This binder, a nanobody, has to hold a patch of acyl carrier protein from Clostridia, the small protein that carries growing acyl chains during fatty acid synthesis. The patch is chemically mixed. Greasy side chains lie among arginines, a lysine and glutamates, so a binder must cover the greasy surface while answering charges of both signs. Loop backbone is exposed too, offering hydrogen bonds that depend on the binder's shape. Structures and binding outcomes here are all computed from modelled interfaces, not measured.

Target, acyl carrier protein: MIFEEVRAQIAEVLAVNADEIKMNTRPIEDLNADSLDVVELSVAFERRYGLKLPEDELIDLDTVRDIVNYIERRLAAERAAVLKEMP

Starting binder, the first template: QVQLQESGGGLVQAGGSLRLSCAVSGSTDSINSMGWYRQAPGKQREFVASIFGDSITDYRDSVKGRFTISRDNAKNTVYLQMNSLKPEDTAVYYCNAVKSPDGSVRNIKIYWGQGTQVTVSS

Computed backbone of the complex, before any changes:
């Protein structure tokens, strides 16, 4: 689910075929994403997922799998915090 | 700040359907996620469903395939479509909204509605 969303966003921003994108794909090294592309991905992820993924954190994520794992961890942490706030 | 108003609860026979609505008002910018939780008498409030942004959804295992959360940002409204209802779904259902101004879970603000009763008779 998250992989398909991340793949779709990368394909749209970088103007590549989604079929080229795998979990081990490296957007910078394999798809030639530049610094503007990383900014655009950060904006797309925030708009689409409600997540603040700063460019400086996103650029340090090497593979698509790293991006997916980061998003999953961030969303799980938010739910855990909500559950701790329950009366 | 943020005010939440649930509606759509009621009494329904097992196998029936209900659609809950949660109208959001106030400072609605920067809402990271919204969700539904429920509490039956004598039990702790439990997670039902959440939506992050407008597309990433998650569900409690026992409601997967029966319940659907959705968000209409134009109307500032979140819905919970509940199908194939069972007596164990009987609870007060609460909508919530989460803001994280700095993007961290350490500094989140959580807003809750008053709840709407759902009663499923056998």
């Amino acid at each position: 689910m998250i992989f398909e969303e991340v793949r779709a966003q990368i394909a749209e921003v970088l103007a590549v075929n989604a079929d080229e994108i795998k979990m081990n794909t490296r957007p910078i090294e394999d798809l030639n994403a530049d610094s503007l592309d990383v900014v655009e991905l950060s904006v797309a992820f925030e708009r689409r997922y409600g997540l603040k993924l700063p460019e400086d954190e996103l650029i340090d994520l090497d593979t698509v799998r790293d991006i997916v794992n980061y998003i999953e961890r961030r969303l799980a942490a938010e739910r855990a915090a909500v559950l701790k706030e329950m009366p | 700040q943020v005010q939440l108003q649930e509606s759509g609860g009621g009494l329904v026979q097992a196998g029936g359907s209900l659609r809950l609505s949660c109208a959001v008002s106030g400072s609605t910018d920067s809402i990271n996620s919204m969700g539904w939780y429920r509490q039956a008498p004598g039990k702790q409030r439990e997670f039902v469903a959440s939506i992050f942004g407008d597309s990433i959804t998650d569900y409690r295992d026992s409601v997967k395939g029966r319940f659907t959360i959705s968000r209409d940002n134009a109307k500032n409204t979140v819905y919970l479509q509940m199908n194939s209802l069972k007596p164990e779904d009987t609870a007060v259902y609460y909508c919530n909204a989460v803001k994280s101004p700095d993007g961290s879970v350490r500094n989140i603000k959580i807003y809750w509605g008053q709840g709407t009763q759902v009663t499923v008779s056998s």

Residues are numbered sequentially along each chain, not by an antibody scheme. In the starting model, binder residues Y37, R45 and W112 cover the target's V82, L83, M86 and P87. CDR2 lies along the target's R48, Y49, L75 and R79, and CDR3 runs past its K52, R74, E78, A81 and E85. Each variant below is compared with the template, the best design so far.

## G103S

G103 sits in CDR3, where its backbone hydrogen-bonds to the target's R74. The edit gives this bare position a small polar side chain.

It is G103S whose consequences for binding are reported here: binding is predicted to worsen. The template stays as it was. The model finds no placement reliable enough to show new contacts. Perhaps even a small side chain is unwelcome where glycine had none.

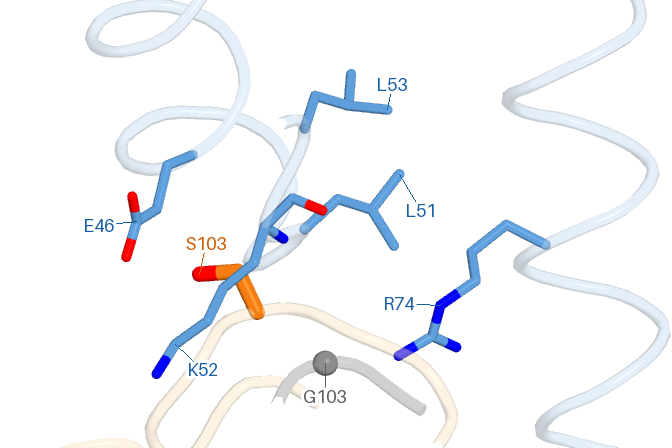
G103S, with the old residue in gray, the new one in orange and target residues including K52 and R74 in blue, the variant being laid onto the earlier design's pose. The close-ups each come from a single predicted structure, whose polar contacts are dashed; the discussion ignores those that don't recur across predictions.

## S33G + F52N + V98Y + G103K

In the template, S33 in CDR1 hydrogen-bonds to the target's E78, F52 in CDR2 packs against L75 and E78, V98 in CDR3 also rests on E78, and G103 makes its backbone bond to R74. All four change together.

Where these edits are made, the binder's predicted affinity slips a long way, and the template is kept. No trustworthy pose emerges. Losing the serine's hydroxyl and the phenylalanine's greasy ring may both hurt, but the edits cannot be separated.

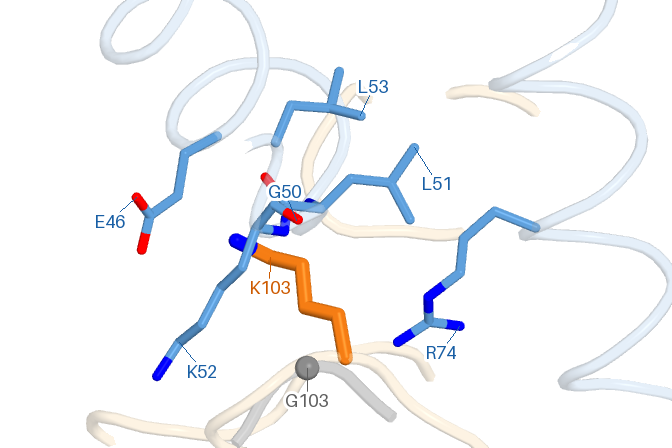
G103K near the target's G50, K52 and R74, the variant laid onto the earlier design's pose.

## D58Q

D58 in CDR2 forms a salt bridge with the target's R79. Glutamine is longer and still polar, but carries no charge.

Against the target, the D58Q form is predicted to perform about on a par with the template, which is retained. Q58 hydrogen-bonds to R79 and packs against L75. Elsewhere, the backbone pairing of D54 with R48 disappears, and I56 trades L75 for E5. The new contacts may roughly offset the lost charge pairing.

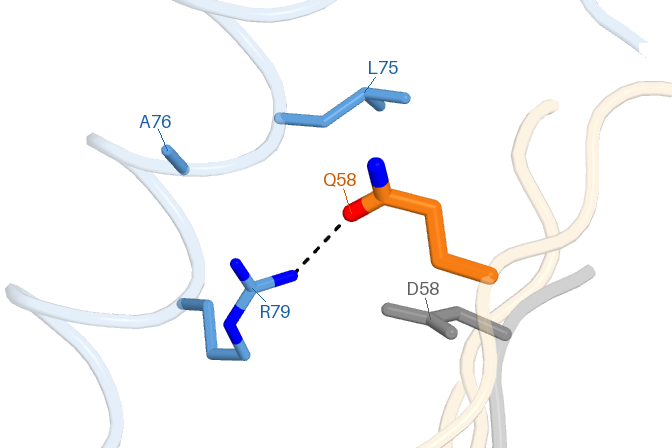
D58Q beside the target's L75, A76 and R79.

## T57R + N96I + S100K + I110V

T57 in CDR2 has no steady target contact. In CDR3, N96 grazes V82, S100 grazes K52 and R74, and I110 packs on V82 and E85.

With these four edits, the modelled binder holds the target more firmly, so all four enter the template. K100 forms a salt bridge with E78, although it also sits near the like-charged R74. V110 keeps its predecessor's contacts, while R57 and I96 gain none that are steady. The new charge pair is a plausible contributor, but nothing here isolates it.

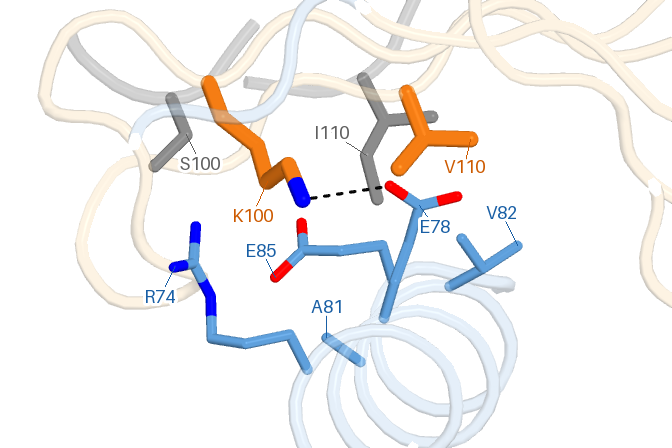
S100K and I110V near the target's R74, E78, V82 and E85.

## I56P

In the current template, I56 in CDR2 packs against the target's E5 and Y49. Proline is more compact and makes the backbone more rigid.

If I56P is made, the binder is predicted to bind the target better, and the edit is carried forward. The backbone of P56 now hydrogen-bonds to R48. Neighboring F52 leaves L51, L75 and E78 and packs on R47 and G50, while R45 gains L83. Proline's rigidity may favor this loop arrangement.

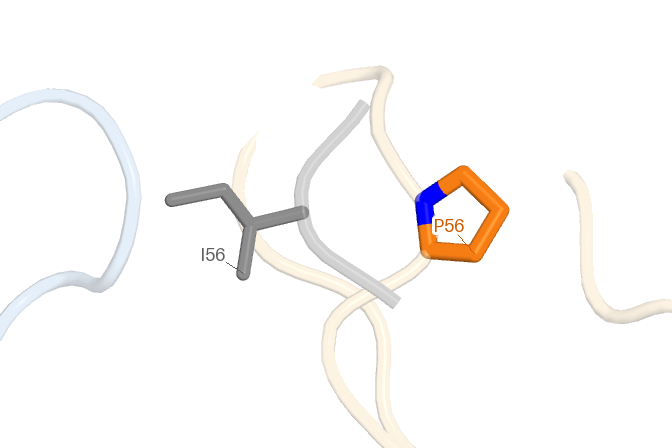
I56P, with the old binder laid onto the new pose and no target residue close enough to be drawn.

## F52L

F52 now packs against the target's R47, R48, Y49 and G50. Leucine remains greasy but is smaller and lacks the aromatic ring.

The binder is changed by F52L, and what follows for binding is a predicted impairment. The template keeps its phenylalanine. The binder settles into a different pose, in which L52 has no steady target contact. The likely loss is the broad, flat face of the ring.

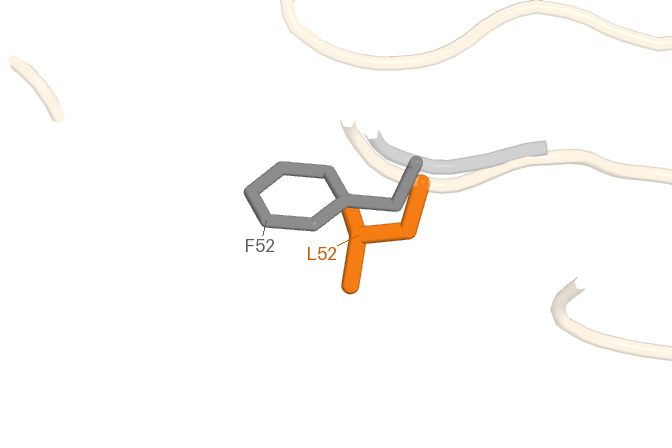
F52L, with the old binder laid onto the new pose and no target residue close enough to be drawn.

## I108Y

I108 in CDR3 packs on the target's A81. Tyrosine brings a larger, aromatic side chain with a polar hydroxyl.

It is I108Y whose consequences are reported here: binding is predicted to worsen greatly, so I108 remains in the template. No dependable pose is found. The added bulk may not fit where isoleucine did.

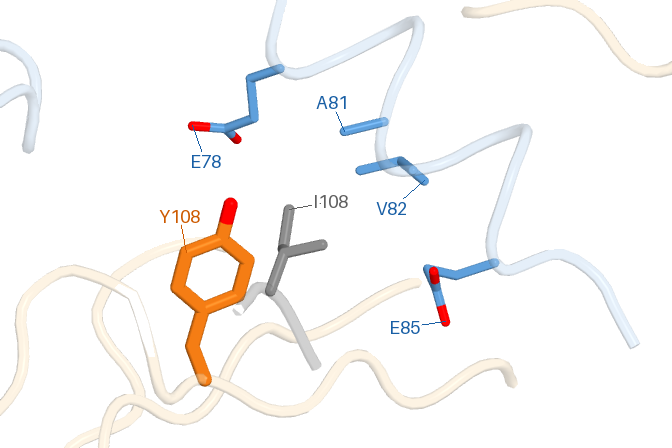
I108Y near the target's E78, A81, V82 and E85, the variant laid onto the earlier design's pose.

## S33V

S33 hydrogen-bonds to the target's E78. Valine is also small, but wholly greasy.

Where S33V is made, the binder's computed affinity drops sharply, and the template keeps serine. The pose changes, with V33 packing on L36 instead. Valine's side chain cannot replace the lost hydrogen bond, which probably contributes to the decline.

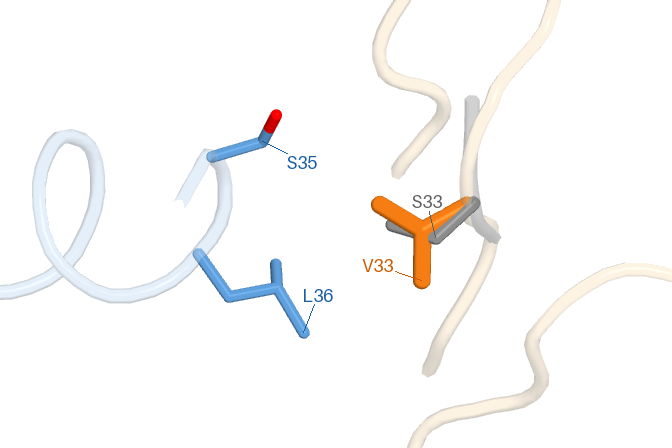
S33V beside the target's S35 and L36, the old binder laid onto the new pose.

## D102L

D102 in CDR3 only grazes the target's K52. Leucine replaces its negative charge with a greasy side chain.

Against the target, the D102L form is predicted to perform worse than the template, which is left unchanged. L102 finds no steady contact, and nearby V105 no longer packs on E78 and A81. Removing an acidic group near a lysine may be part of the cause.

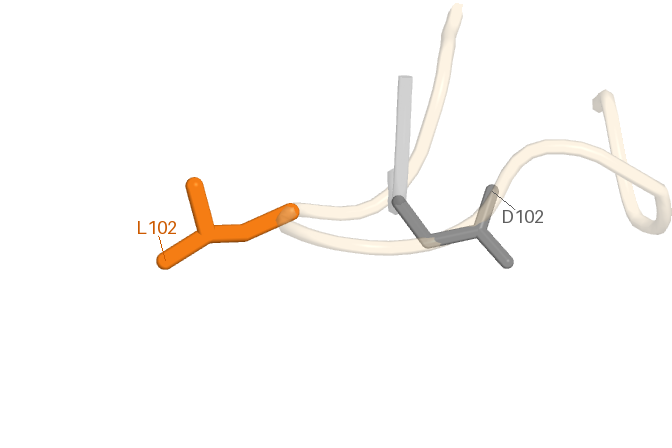
D102L, with the old binder laid onto the new pose and no target residue close enough to be drawn.

## S55P

S55 in CDR2 lightly brushes the target's R48. The edit places a second proline directly before P56.

With S55P, the modelled binder holds the target far less firmly, so S55 is kept. P55 touches R48 no more than serine did, but P56 loses its backbone hydrogen bond to R48, and F52 gives up R47 and G50 for L75. A second rigid residue may disturb the loop.

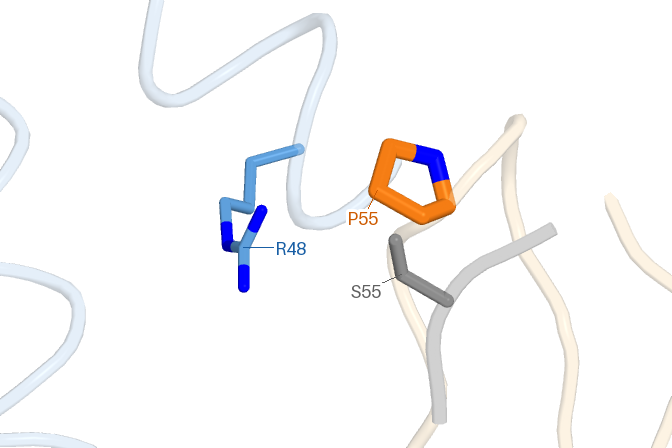
S55P beside the target's R48.

## D58Q

D58 now packs on the target's L75 as well as forming its salt bridge with R79. The same edit as before is made in a changed template.

If D58Q is made here, the binder is predicted to bind the target better, and Q58 joins the template. It still packs on L75 and hydrogen-bonds to R79. These contacts do not explain the gain, or why the edit was about neutral earlier.

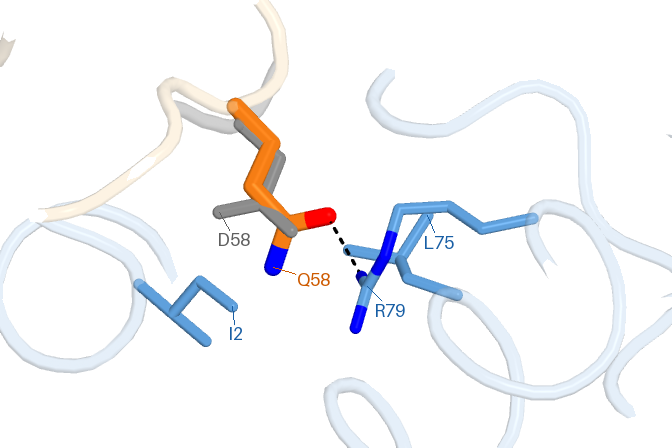
D58Q near the target's I2, L75 and R79.

## S33N + S55K + D102N + I108T

S33 hydrogen-bonds to the target's E78, S55 grazes R48, the backbone of D102 hydrogen-bonds to K52, and I108 packs on A81.

The binder is changed by all four edits, and what follows for binding is a severe predicted impairment. None is carried forward. There is no reliable pose to read. Lysine near R48 would bring like charges together, one possible problem among four inseparable edits.

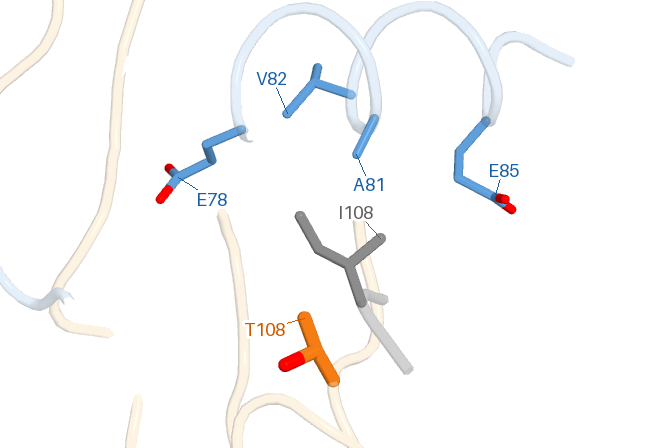
I108T near the target's E78, A81, V82 and E85, the variant laid onto the earlier design's pose.

## Q58Y

Q58 packs on the target's L75 and hydrogen-bonds to R79. Tyrosine is bulkier and aromatic.

It is Q58Y whose consequences are reported here: binding is predicted to worsen greatly, and the template retains glutamine. Y58 packs on I2 and R79, but the contact with L75 and the hydrogen bond to R79 are gone, and F52 no longer packs on R48. The larger ring probably displaces a better-fitting arrangement.

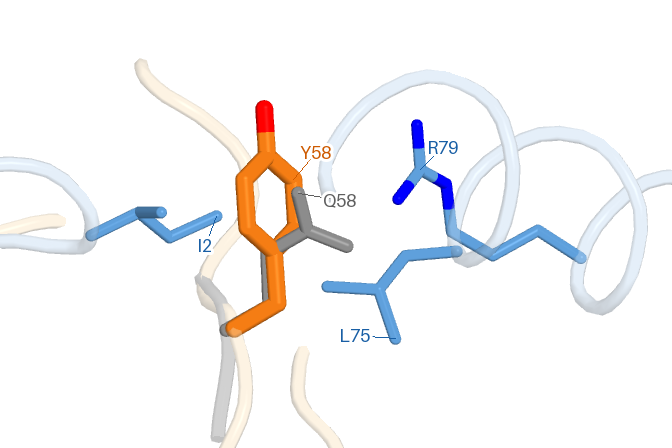
Q58Y near the target's I2, L75 and R79.

## P56D

The backbone of P56 hydrogen-bonds to the target's R48. Aspartate offers that arginine an opposite charge.

Where P56D is made, the binder's expected affinity falls steeply, so proline stays. D56 does form a salt bridge with R48, and Q58, I96 and K100 gain packing contacts. Yet N32 loses its bond to the backbone of G50, S33 loses E78, and F52 leaves R48. One new charge pair apparently does not repay those losses.

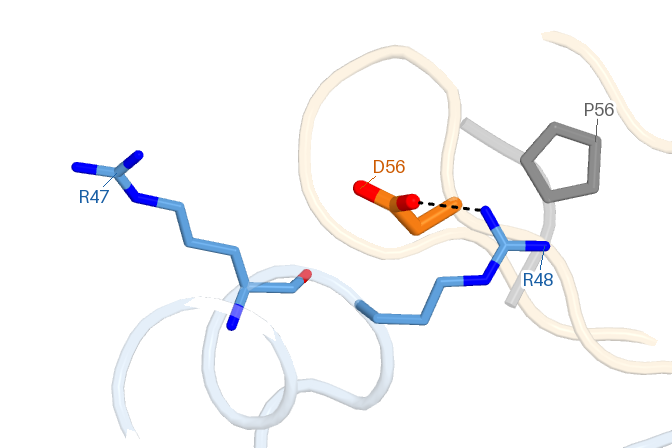
P56D near the target's R47 and R48, the old binder laid onto the new pose.

## I96V + K100S + D102W + G103A

I96 grazes the target's V82. The side chain of K100 bonds to the backbone of G50 and forms a salt bridge with E78. The backbone of D102 hydrogen-bonds to K52, which G103 grazes.

Against the target, this form is predicted to perform far worse than the template, which again stands. No confident placement results. Serine cannot supply lysine's positive charge to E78, but the share of each edit is unknown.

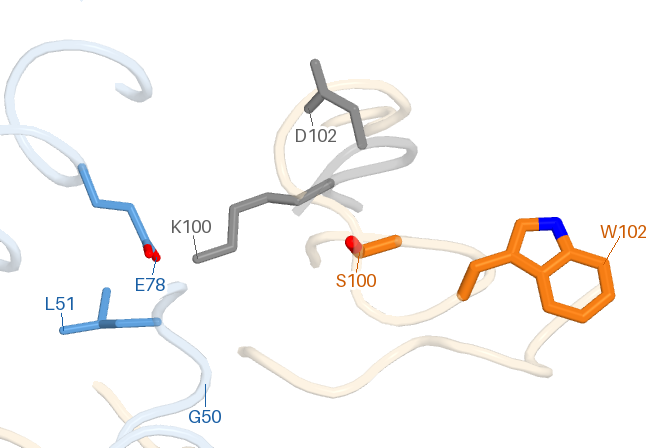
K100S and D102W near the target's G50, L51 and E78, the variant laid onto the earlier design's pose.

## S33F

S33 still hydrogen-bonds to the target's E78. Phenylalanine is much larger and has no polar group.

With S33F, the modelled binder holds the target far less firmly, and serine remains in the template. F33 packs on E78 without the hydrogen bond, and F52 loses R48. Greasy bulk seems a poor exchange for a small polar group facing an acid.

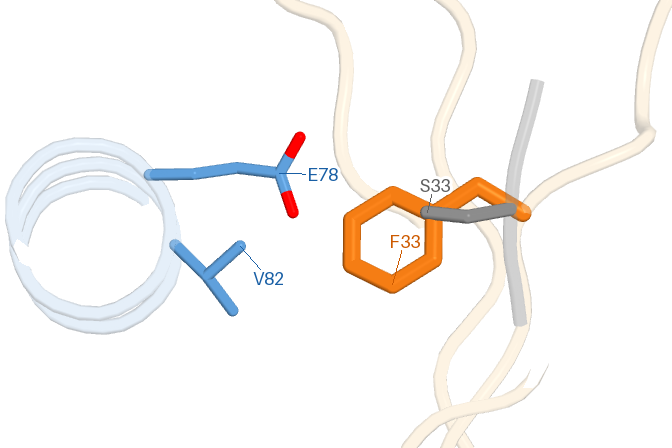
S33F near the target's E78 and V82.

## What this target wants

The best design overall is the template formed when D58Q joined I56P and T57R + N96I + S100K + I110V. It is predicted to bind far better than the starting binder.

Final binder: QVQLQESGGGLVQAGGSLRLSCAVSGSTDSINSMGWYRQAPGKQREFVASIFGDSPRQYRDSVKGRFTISRDNAKNTVYLQMNSLKPEDTAVYYCIAVKKPDGSVRNIKVYWGQGTQVTVSS

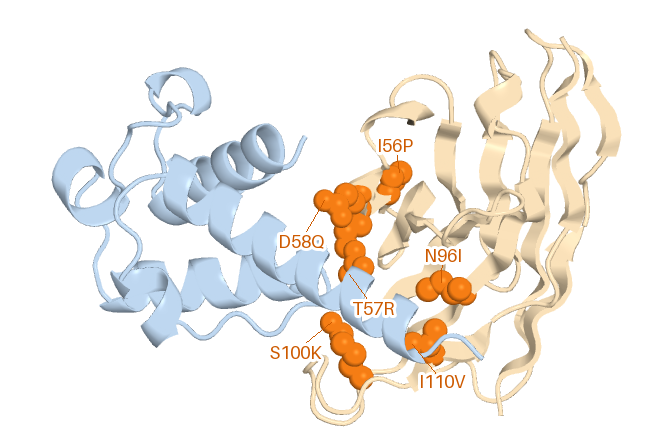
The whole final complex, with the target in pale blue, the binder in pale orange and the side chains that differ from the start as orange spheres.

For the E78 region, the predictions favor a small, polar serine at 33; valine and phenylalanine each fare far worse. K100 and R57 both form salt bridges with E78 in the final model, but they arrived together with I96 and V110, so their separate worth is unknown.

Along R47 to G50, they favor a broad aromatic at 52, proline at 56 and serine at 55. A salt bridge to R48 is not enough if it costs the surrounding contacts. At 58, glutamine suits L75 and R79 in the later template, while tyrosine does not.

In CDR3, they favor glycine at 103, aspartate at 102 and isoleucine at 108, where serine, leucine and tyrosine respectively do worse alone. Other replacements at these positions failed only in groups, so they are weaker evidence. The framework residues Y37, R45 and W112 cover the greasy end around V82, L83 and M86, but were never varied.

Above all, the predictions favor avoiding bulk in snug places, greasy side chains in place of the serine facing E78, and any new contact that unsettles the CDR2 loop.